Biochemist: A tyrosine at the end of a helix marks this site on a nucleolar histone methyltransferase-related protein from willow, Salix. The binder is a nanobody, numbered sequentially along its chain.

Target: MHPHGPRSTGRRRKRLTRMDAAVDAMRSYGFSDGLTVSTVKGLLNVYGEEGWPFIEESSYKVLLEAILEDLEKEEQEKVNIF

Starting binder: QVQLQESGGGLVQAGGSLRLSCAVSGSSFTILVSDWYRQAPGKQRELVASLNIAGDTDYADSVKGRFTITRDNAKNTVYLQMNSLKPEDTAVYYCHAILYLSDASDAPYDYWGQGTQVTVSS

Computed backbone of the complex, before any changes:
């Protein structure tokens, strides 16, 4: 939670939100912020706000799996174009 | 069970080219990040090139414009094309990857190859 120095845009926040941390973790692999936010919101819709520990567990394993499944679904839908 | 195997290193004259290959083998993996590192004698290992799952690349300043990282997803192989080689590019080059293993219980993990020697003579 202790970033050193200012950030690139706007006012620097004193601490990261849980969403910010999830986005940073997935960005390191190259996933877009939008995809990550969308996936987390989907998971929270299923699990409620109590789902955050589950999403965060094991370095976001559940989130990563959900993102990969979402990408596979998008690929399949493109292949199935009539 | 996962193995990263580099090839393509060797001796080359300054100004020449080499293409390094890194074959990733094993069962049930997705490559999230692919990197090439290098280490010259007496120096710390340095990141040379990186390629993420989205296809974004990043390069050390010392190699920009001369080196290109690419990936062949069908062969699970990562390449480093090295052009306009200089004696200061002499190093052991290491393949590195962050893999997601679908049958593993833990987060994605780092894997390293054994390294391949590149020697650029003046």
């Amino acid at each position: 939670m202790h970033p050193h120095g200012p950030r690139s845009t706007g006012r620097r926040r004193k601490r990261l939100t849980r969403m910010d941390a999830a986005v940073d973790a997935m960005r390191s692999y190259g996933f877009s912020d939008g995809l990550t936010v969308s996936t987390v919101k989907g998971l929270l819709n299923v699990y409620g706000e109590e789902g955050w520990p589950f999403i965060e567990e094991s370095s976001y394993k559940v989130l990563l799996e959900a993102i990969l499944e979402d990408l596979e679904k998008e690929e399949q839908e493109k292949v199935n174009i009539f | 069970q996962v193995q990263l195997q580099e090839s393509g290193g060797g001796l080359v004259q300054a100004g020449g080219s080499l293409r390094l290959s890194c074959a990733v083998s094993g069962s049930s993996f997705t490559i999230l990040v692919s990197d090439w590192y290098r280490q010259a004698p007496g120096k710390q290992r340095e990141l040379v090139a990186s390629l993420n799952i989205a296809g974004d690349t990043d390069y050390a300043d010392s190699v920009k414009g001369r080196f290109t990282i690419t990936r062949d997803n069908a062969k699970n192989t990562v390449y480093l094309q090295m052009n306009s080689l200089k004696p200061e590019d002499t190093a052991v080059y290491y393949c590195h990857a962050i893999l997601y293993l679908s049958d593993a219980s833990d987060a994605p993990y780092d894997y390293w190859g054994q390294g391949t020697q590149v020697t650029v003579s003046s």

Structural biologist: Nothing here is measured in a lab; every structure and outcome is a computed prediction. The site spans the target's Tyr29, the adjoining Gly30 and Phe31, and a helix bearing Lys61, Leu64, Glu65 and Leu68. Substitutions are always in the binder, and the residues they touch are the target's.

Biochemist: Take leucine 32 to glycine, tyrosine 100 to glycine and proline 108 to asparagine. Leu32 lies against Tyr29, Phe31 and Leu64, and Pro108 against Tyr29 and Leu64. Tyr100 covers Leu64, Glu65 and Leu68, hydrogen-bonding to Glu65. Does affinity mature?

Structural biologist: No, predicted affinity erodes sharply, and no reliable pose emerges. Stripping away so much nonpolar surface probably leaves the target's hydrophobic patch uncovered.

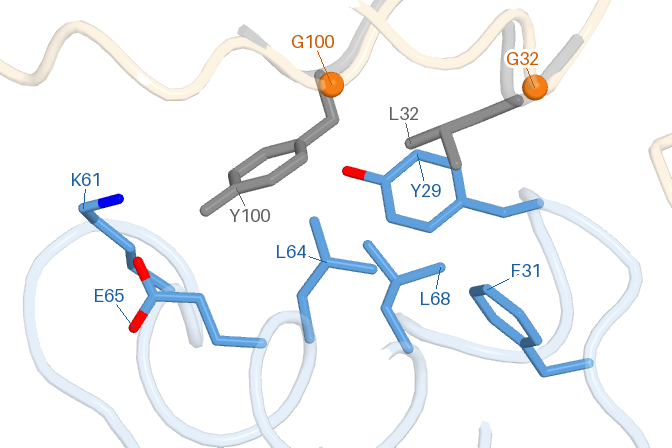
Tyrosine 100 and leucine 32 to glycine, overlaid on the earlier pose near target Tyr29, Phe31, Leu64 and Leu68, with old side chains gray, new ones orange and target residues blue. Dashes in these pictures mark polar contacts in a single prediction; the text follows the consensus of the predictions, so the two can differ.

Biochemist: Consider serine 34 to threonine, alanine 54 to glycine and tyrosine 100 to phenylalanine. Ser34 has no steady partner, Ala54 grazes Gly30, and Tyr100 bonds to Glu65. Is strength sacrificed?

Structural biologist: No, predicted strength is about preserved, and we keep the starting design. Gly54 forms a backbone hydrogen bond with Gly30, while Phe100 covers the same helix and reaches Lys61. The tyrosine hydroxyl looks dispensable.

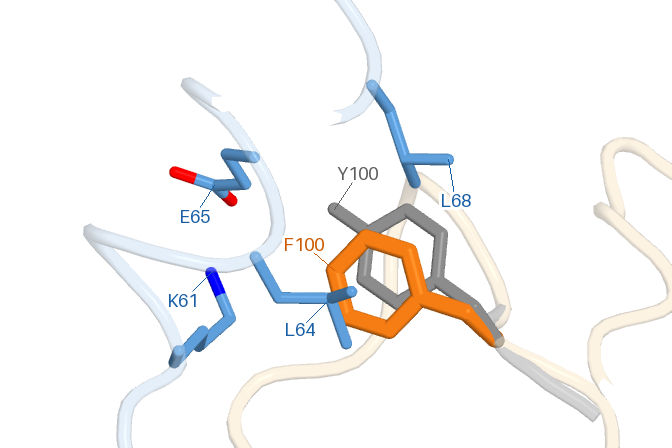
Tyrosine 100 to phenylalanine, with target Lys61, Leu64, Glu65 and Leu68.

Biochemist: Now valine 33 to alanine and isoleucine 53 to valine. Val33 touches Tyr29; Ile53 bonds to its backbone and rests on Gly30 and Phe31. Does the hold strengthen?

Structural biologist: No, modelled binding gets weaker, with the pose uncertain. Both side chains shrink, which may loosen the fit around Tyr29.

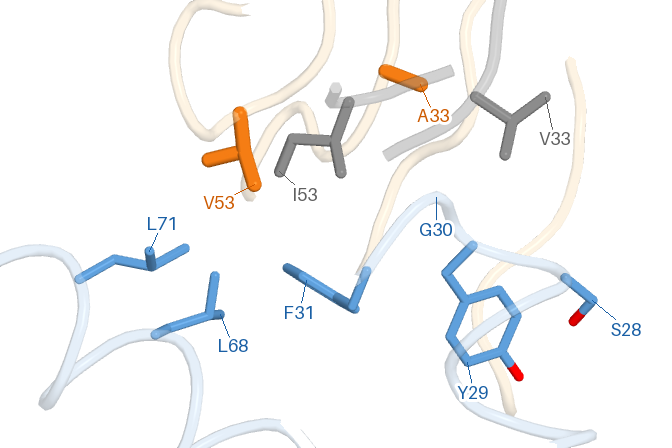
Isoleucine 53 to valine and valine 33 to alanine, near target Tyr29, Gly30 and Phe31.

Biochemist: Does binding survive isoleucine 98 to serine, leucine 99 to valine and tyrosine 100 to phenylalanine? Ile98 meets Tyr29, Leu99 has no regular contact, and Tyr100 lies along the helix.

Structural biologist: No, it is predicted to weaken greatly, without a dependable pose. Phe100 is tolerated earlier, so suspicion falls on the other two.

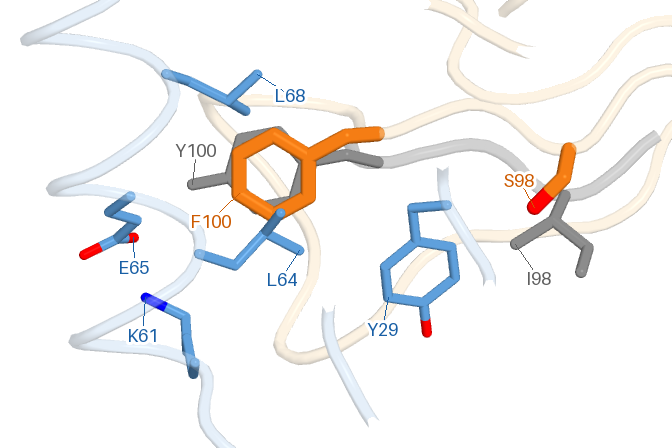
Tyrosine 100 to phenylalanine and isoleucine 98 to serine, near target Tyr29, Leu64 and Glu65.

Biochemist: Would isoleucine 98 to threonine, tyrosine 100 to phenylalanine and serine 105 to glutamate mature affinity? Ile98 and Tyr100 sit as before, and Ser105 brushes Ser58 and Lys61.

Structural biologist: Yes, predicted affinity matures, and this becomes the working design. Thr98 only skims Tyr29, Phe100 spans Lys61 to Leu68, and Glu105 stays peripheral. Negative charge near Lys61 might help, but the contacts don't clearly explain the gain.

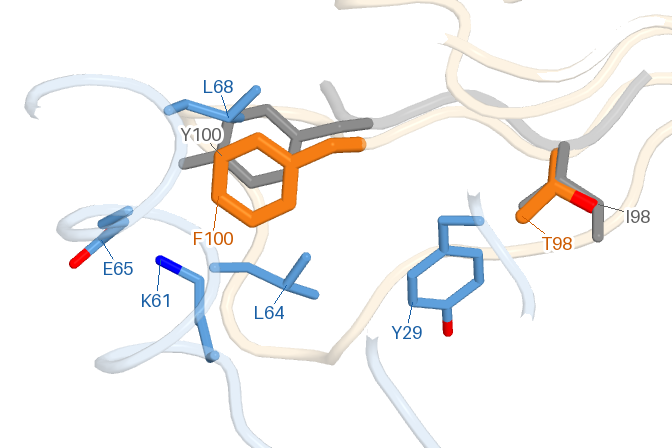
Tyrosine 100 to phenylalanine and isoleucine 98 to threonine, near target Tyr29, Lys61 and Leu64.

Biochemist: Then aspartate 106 to glutamate and proline 108 to threonine, both in CDR3. Asp106 just reaches Lys61, and Pro108 touches Tyr29 and Leu64. Do they cost strength?

Structural biologist: No, computed strength improves, and both join the working design. Glu106 still grazes Lys61, and Thr108 keeps Tyr29 but leaves Leu64. With no new contact at either, perhaps the loop settles more easily without proline.

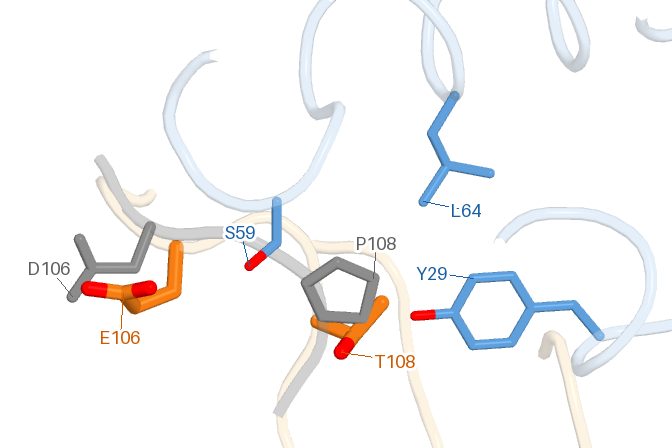
Proline 108 to threonine and aspartate 106 to glutamate, near target Tyr29, Ser59 and Leu64.

Biochemist: What about asparagine 52 to threonine and alanine 107 to proline? Asn52 lies on Tyr29 and Gly30, Ala107 on Ser59 and Lys61. Is the grip tighter?

Structural biologist: No, it is predicted to be weaker. Pro107 keeps both partners, but Thr52 loses Tyr29, and the binder's Ile53 loses its backbone bond there. That probably outweighs a new bond from the binder's Glu106 to Ser59.

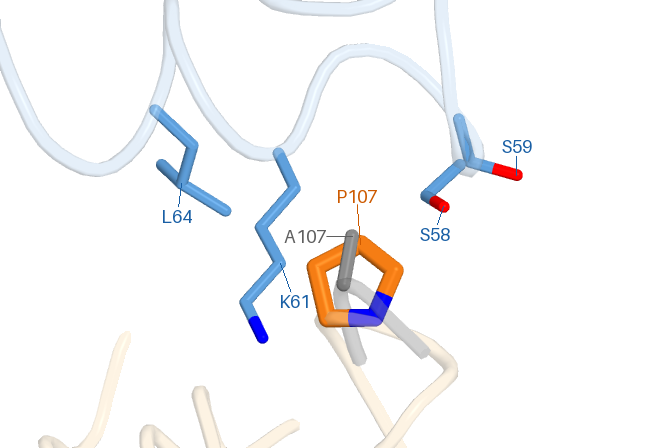
Alanine 107 to proline, near target Ser59 and Lys61.

Biochemist: Does binding stay intact through isoleucine 53 to asparagine and threonine 108 to isoleucine? Ile53 sits on Gly30 and Phe31, and Thr108 on Tyr29.

Structural biologist: No, predicted binding falls steeply, and the pose is unresolved. A polar amide may suit Phe31 poorly, though Ile108 could also contribute.

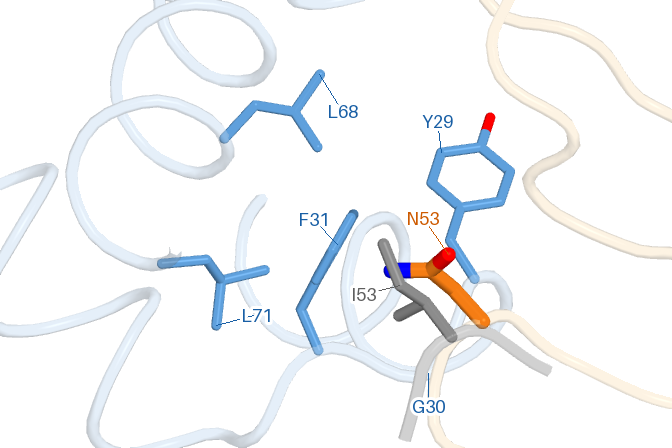
Isoleucine 53 to asparagine, near target Tyr29, Gly30 and Phe31.

Biochemist: Next come threonine 30 to valine, leucine 32 to glutamate and alanine 104 to glycine. The binder's Thr30 touches Leu68, Leu32 occupies the hydrophobic patch, and Ala104's backbone bonds to Lys61. Is this a maturing step?

Structural biologist: No, modelled affinity erodes badly, with no trustworthy pose. Burying a charge among Tyr29, Phe31 and Leu64 is the likeliest penalty.

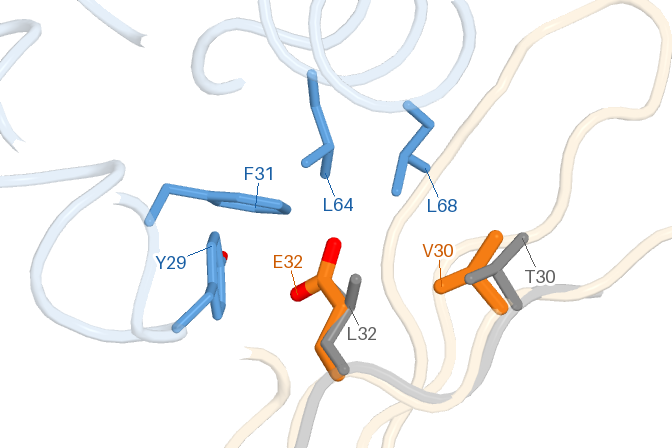
Leucine 32 to glutamate and threonine 30 to valine, overlaid on the earlier pose near target Tyr29, Phe31, Leu64 and Leu68.

Biochemist: Is strength given up with asparagine 52 to serine, isoleucine 53 to leucine and alanine 107 to phenylalanine? The first two line the stretch from Tyr29 to Phe31; Ala107 meets Ser59 and Lys61.

Structural biologist: Yes, much predicted strength is sacrificed, and the placement is uncertain. A ring may crowd alanine's spot, or the reshaped CDR2 may fit poorly.

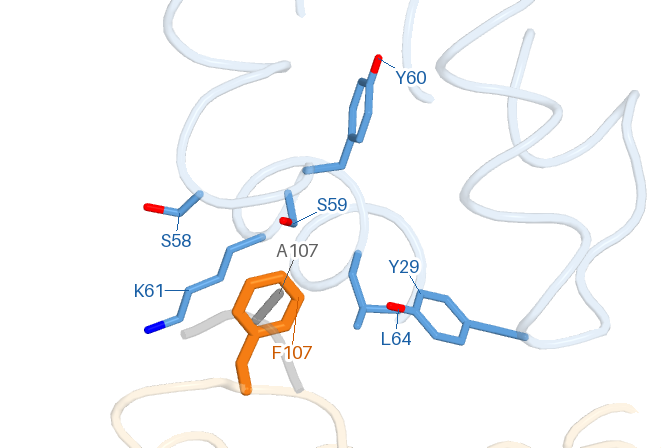
Alanine 107 to phenylalanine, near target Ser59, Tyr60 and Lys61.

Biochemist: Take isoleucine 53 to phenylalanine, phenylalanine 100 to aspartate and glutamate 105 to aspartate. Ile53 touches Gly30 and Phe31, Phe100 covers Leu64, Glu65 and Leu68, and Glu105 skirts Ser58 and Lys61. Does binding strengthen?

Structural biologist: No, it is computed to be far weaker. Phe53 reaches Leu68 and Leu71 but leaves Gly30. Asp100 forms a salt bridge with Lys61, yet sits close to Glu65. Repulsion and the lost ring plausibly cost more than the bridge returns.

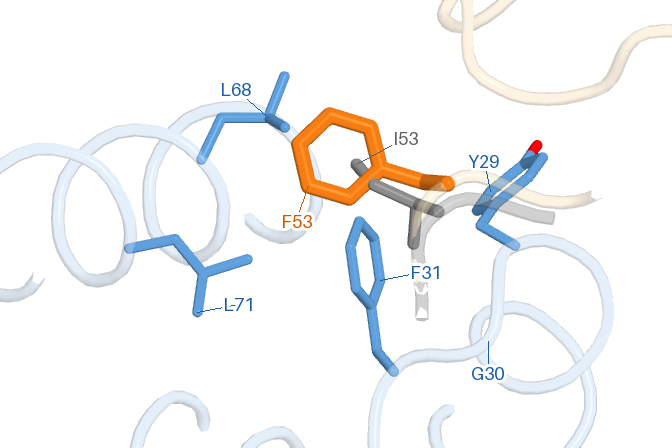
Isoleucine 53 to phenylalanine, near target Phe31, Leu68 and Leu71.

Biochemist: Does binding withstand isoleucine 53 to leucine, glutamate 106 to methionine and threonine 108 to leucine? Their present partners are Tyr29 through Phe31, Lys61 faintly, and Tyr29, respectively.

Structural biologist: No, it weakens severely in the prediction, with no settled pose. Leu53 again accompanies a loss, so isoleucine's branching may matter, though neither step isolates it.

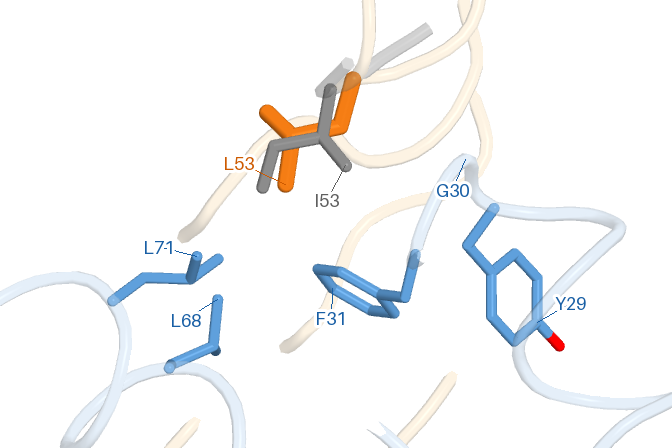
Isoleucine 53 to leucine, near target Tyr29, Gly30 and Phe31.

Biochemist: Would threonine 30 to methionine, asparagine 52 to aspartate and phenylalanine 100 to leucine mature affinity? Thr30 and Phe100 share Leu68, and Asn52 adjoins Tyr29 and Gly30.

Structural biologist: No, expected affinity drops a long way, and the pose is doubtful. Leucine may cover the helix less well than a ring, and Asp52 puts charge beside Tyr29.

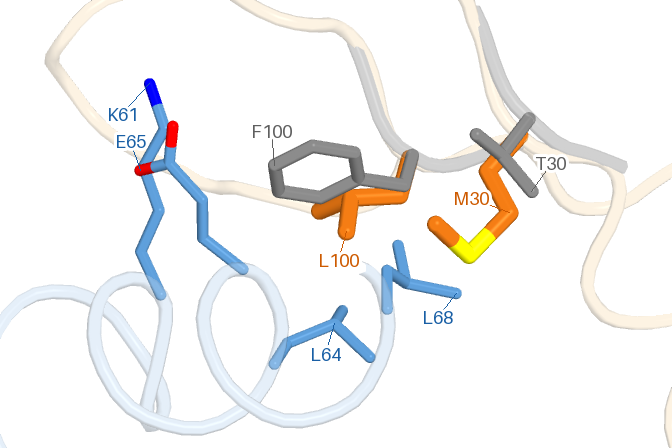
Phenylalanine 100 to leucine and threonine 30 to methionine, overlaid on the earlier pose near target Leu64, Glu65 and Leu68.

Biochemist: Now isoleucine 53 to valine, threonine 98 to glycine and serine 102 to glycine. Ile53 rests on Gly30 and Phe31, while Thr98 skims Tyr29 and Ser102 skims Lys61. Is strength lost?

Structural biologist: Yes, a great deal by prediction, with no firm pose. Valine offers Phe31 less surface, and two glycines may make CDR3 too flexible.

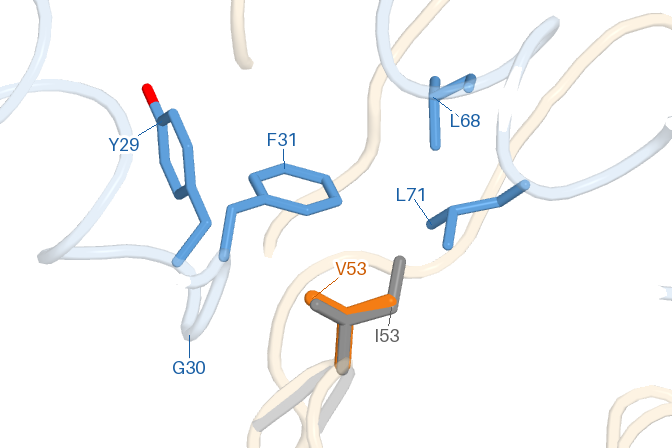
Isoleucine 53 to valine, overlaid on the earlier pose near target Tyr29, Gly30 and Phe31.

Biochemist: Do isoleucine 53 to tryptophan, phenylalanine 100 to leucine and alanine 107 to isoleucine tighten the hold? They start against Gly30 and Phe31, the Leu64 helix, and Ser59 and Lys61, respectively.

Structural biologist: No, modelled binding gets much weaker. Trp53 extends to Leu68 and Leu71, but Leu100 keeps only Leu64, Ile107 only Lys61, and the binder's Thr108 leaves Tyr29. Added reach in CDR2 apparently cannot offset thinner CDR3 packing.

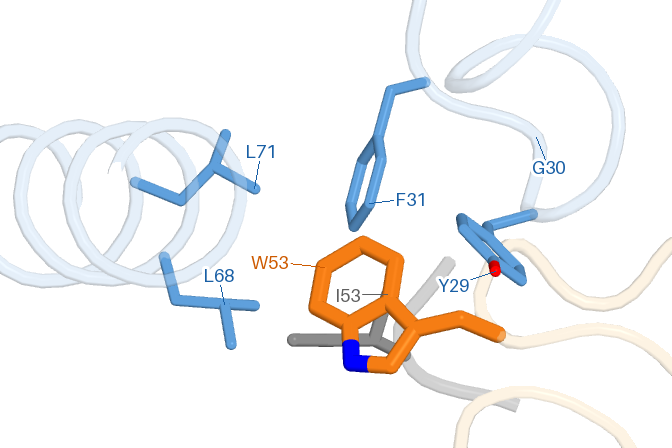
Isoleucine 53 to tryptophan, near target Tyr29, Phe31, Leu68 and Leu71.

Biochemist: Does binding survive asparagine 52 to glutamine, serine 102 to glutamate and alanine 104 to tyrosine? Asn52 contacts Tyr29 and Gly30, Ser102 grazes Lys61, and Ala104 bonds to it.

Structural biologist: No, it is predicted to weaken markedly. Gln52 bonds to Ser28's backbone, and the backbones of Glu102 and Tyr104 bond to Lys61. However, the binder's Ile53 loses Gly30 and its Tyr29 bond, suggesting a displaced CDR2.

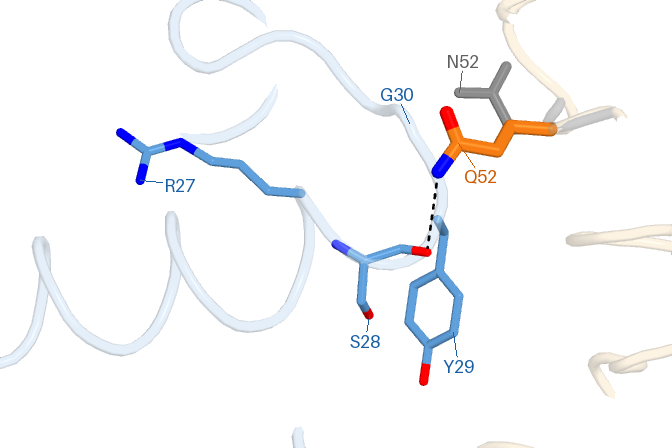
Asparagine 52 to glutamine, with the old binder overlaid on the new pose near target Ser28, Tyr29 and Gly30.

Biochemist: Consider valine 33 to isoleucine, alanine 54 to glycine and alanine 104 to glycine. Val33 touches Tyr29, Ala54 rests on Gly30, and Ala104 bonds to Lys61. Does affinity mature?

Structural biologist: Yes, predicted affinity matures, and all three are kept. Ile33 stays on Tyr29, Gly54 adds a backbone bond to it, and Gly104 retains Lys61. The binder's Asn52 now bonds to Ser28, and its Ile53 leans on Tyr29, both leaving Gly30. Glycine may let CDR2 nestle closer, though the credit cannot be divided.

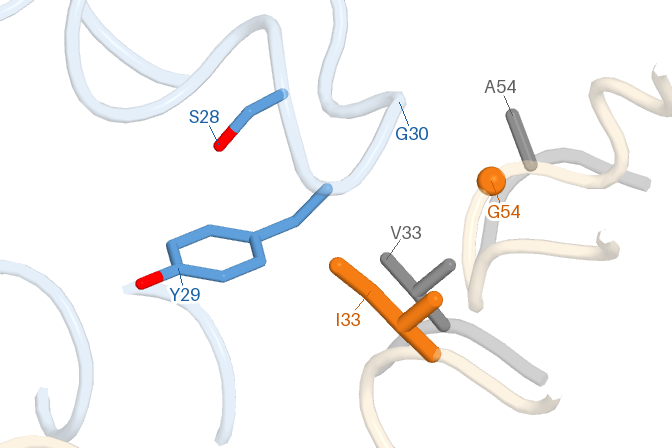
Valine 33 to isoleucine and alanine 54 to glycine, near target Ser28, Tyr29 and Gly30.

Biochemist: Which design comes out best overall?

Structural biologist: That one, predicted to bind far better than the start, with a confident interface. It carries Ile33, Gly54, Thr98, Phe100, Gly104, Glu105, Glu106 and Thr108.

Final binder: QVQLQESGGGLVQAGGSLRLSCAVSGSSFTILISDWYRQAPGKQRELVASLNIGGDTDYADSVKGRFTITRDNAKNTVYLQMNSLKPEDTAVYYCHATLFLSDGEEATYDYWGQGTQVTVSS

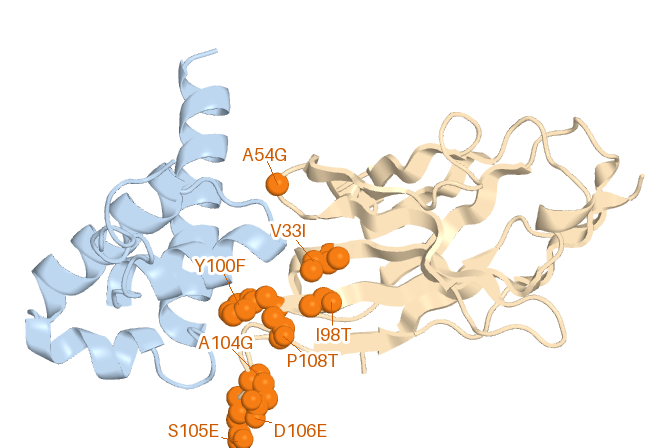
The final complex, with the target pale blue, the binder pale orange and changed side chains as orange spheres.

Biochemist: So what does this target want?

Structural biologist: The predictions favor surrounding its Tyr29 with the binder's aliphatic Leu32, Ile33 and Ile53, flanked by Asn52 and Thr108, with backbone bonds from Ile53 and Gly54. Binder position 100 suits an aromatic ring across the target's Leu64, Glu65 and Leu68, and small residues at 104 and 107 suit the approach to Lys61.

They disfavor charge or glycine at binder positions 32 and 100, and bulk at 104 or 107. Every step replacing Asn52 or Ile53 also fares worse. Since substitutions always come in groups, each preference remains an inference.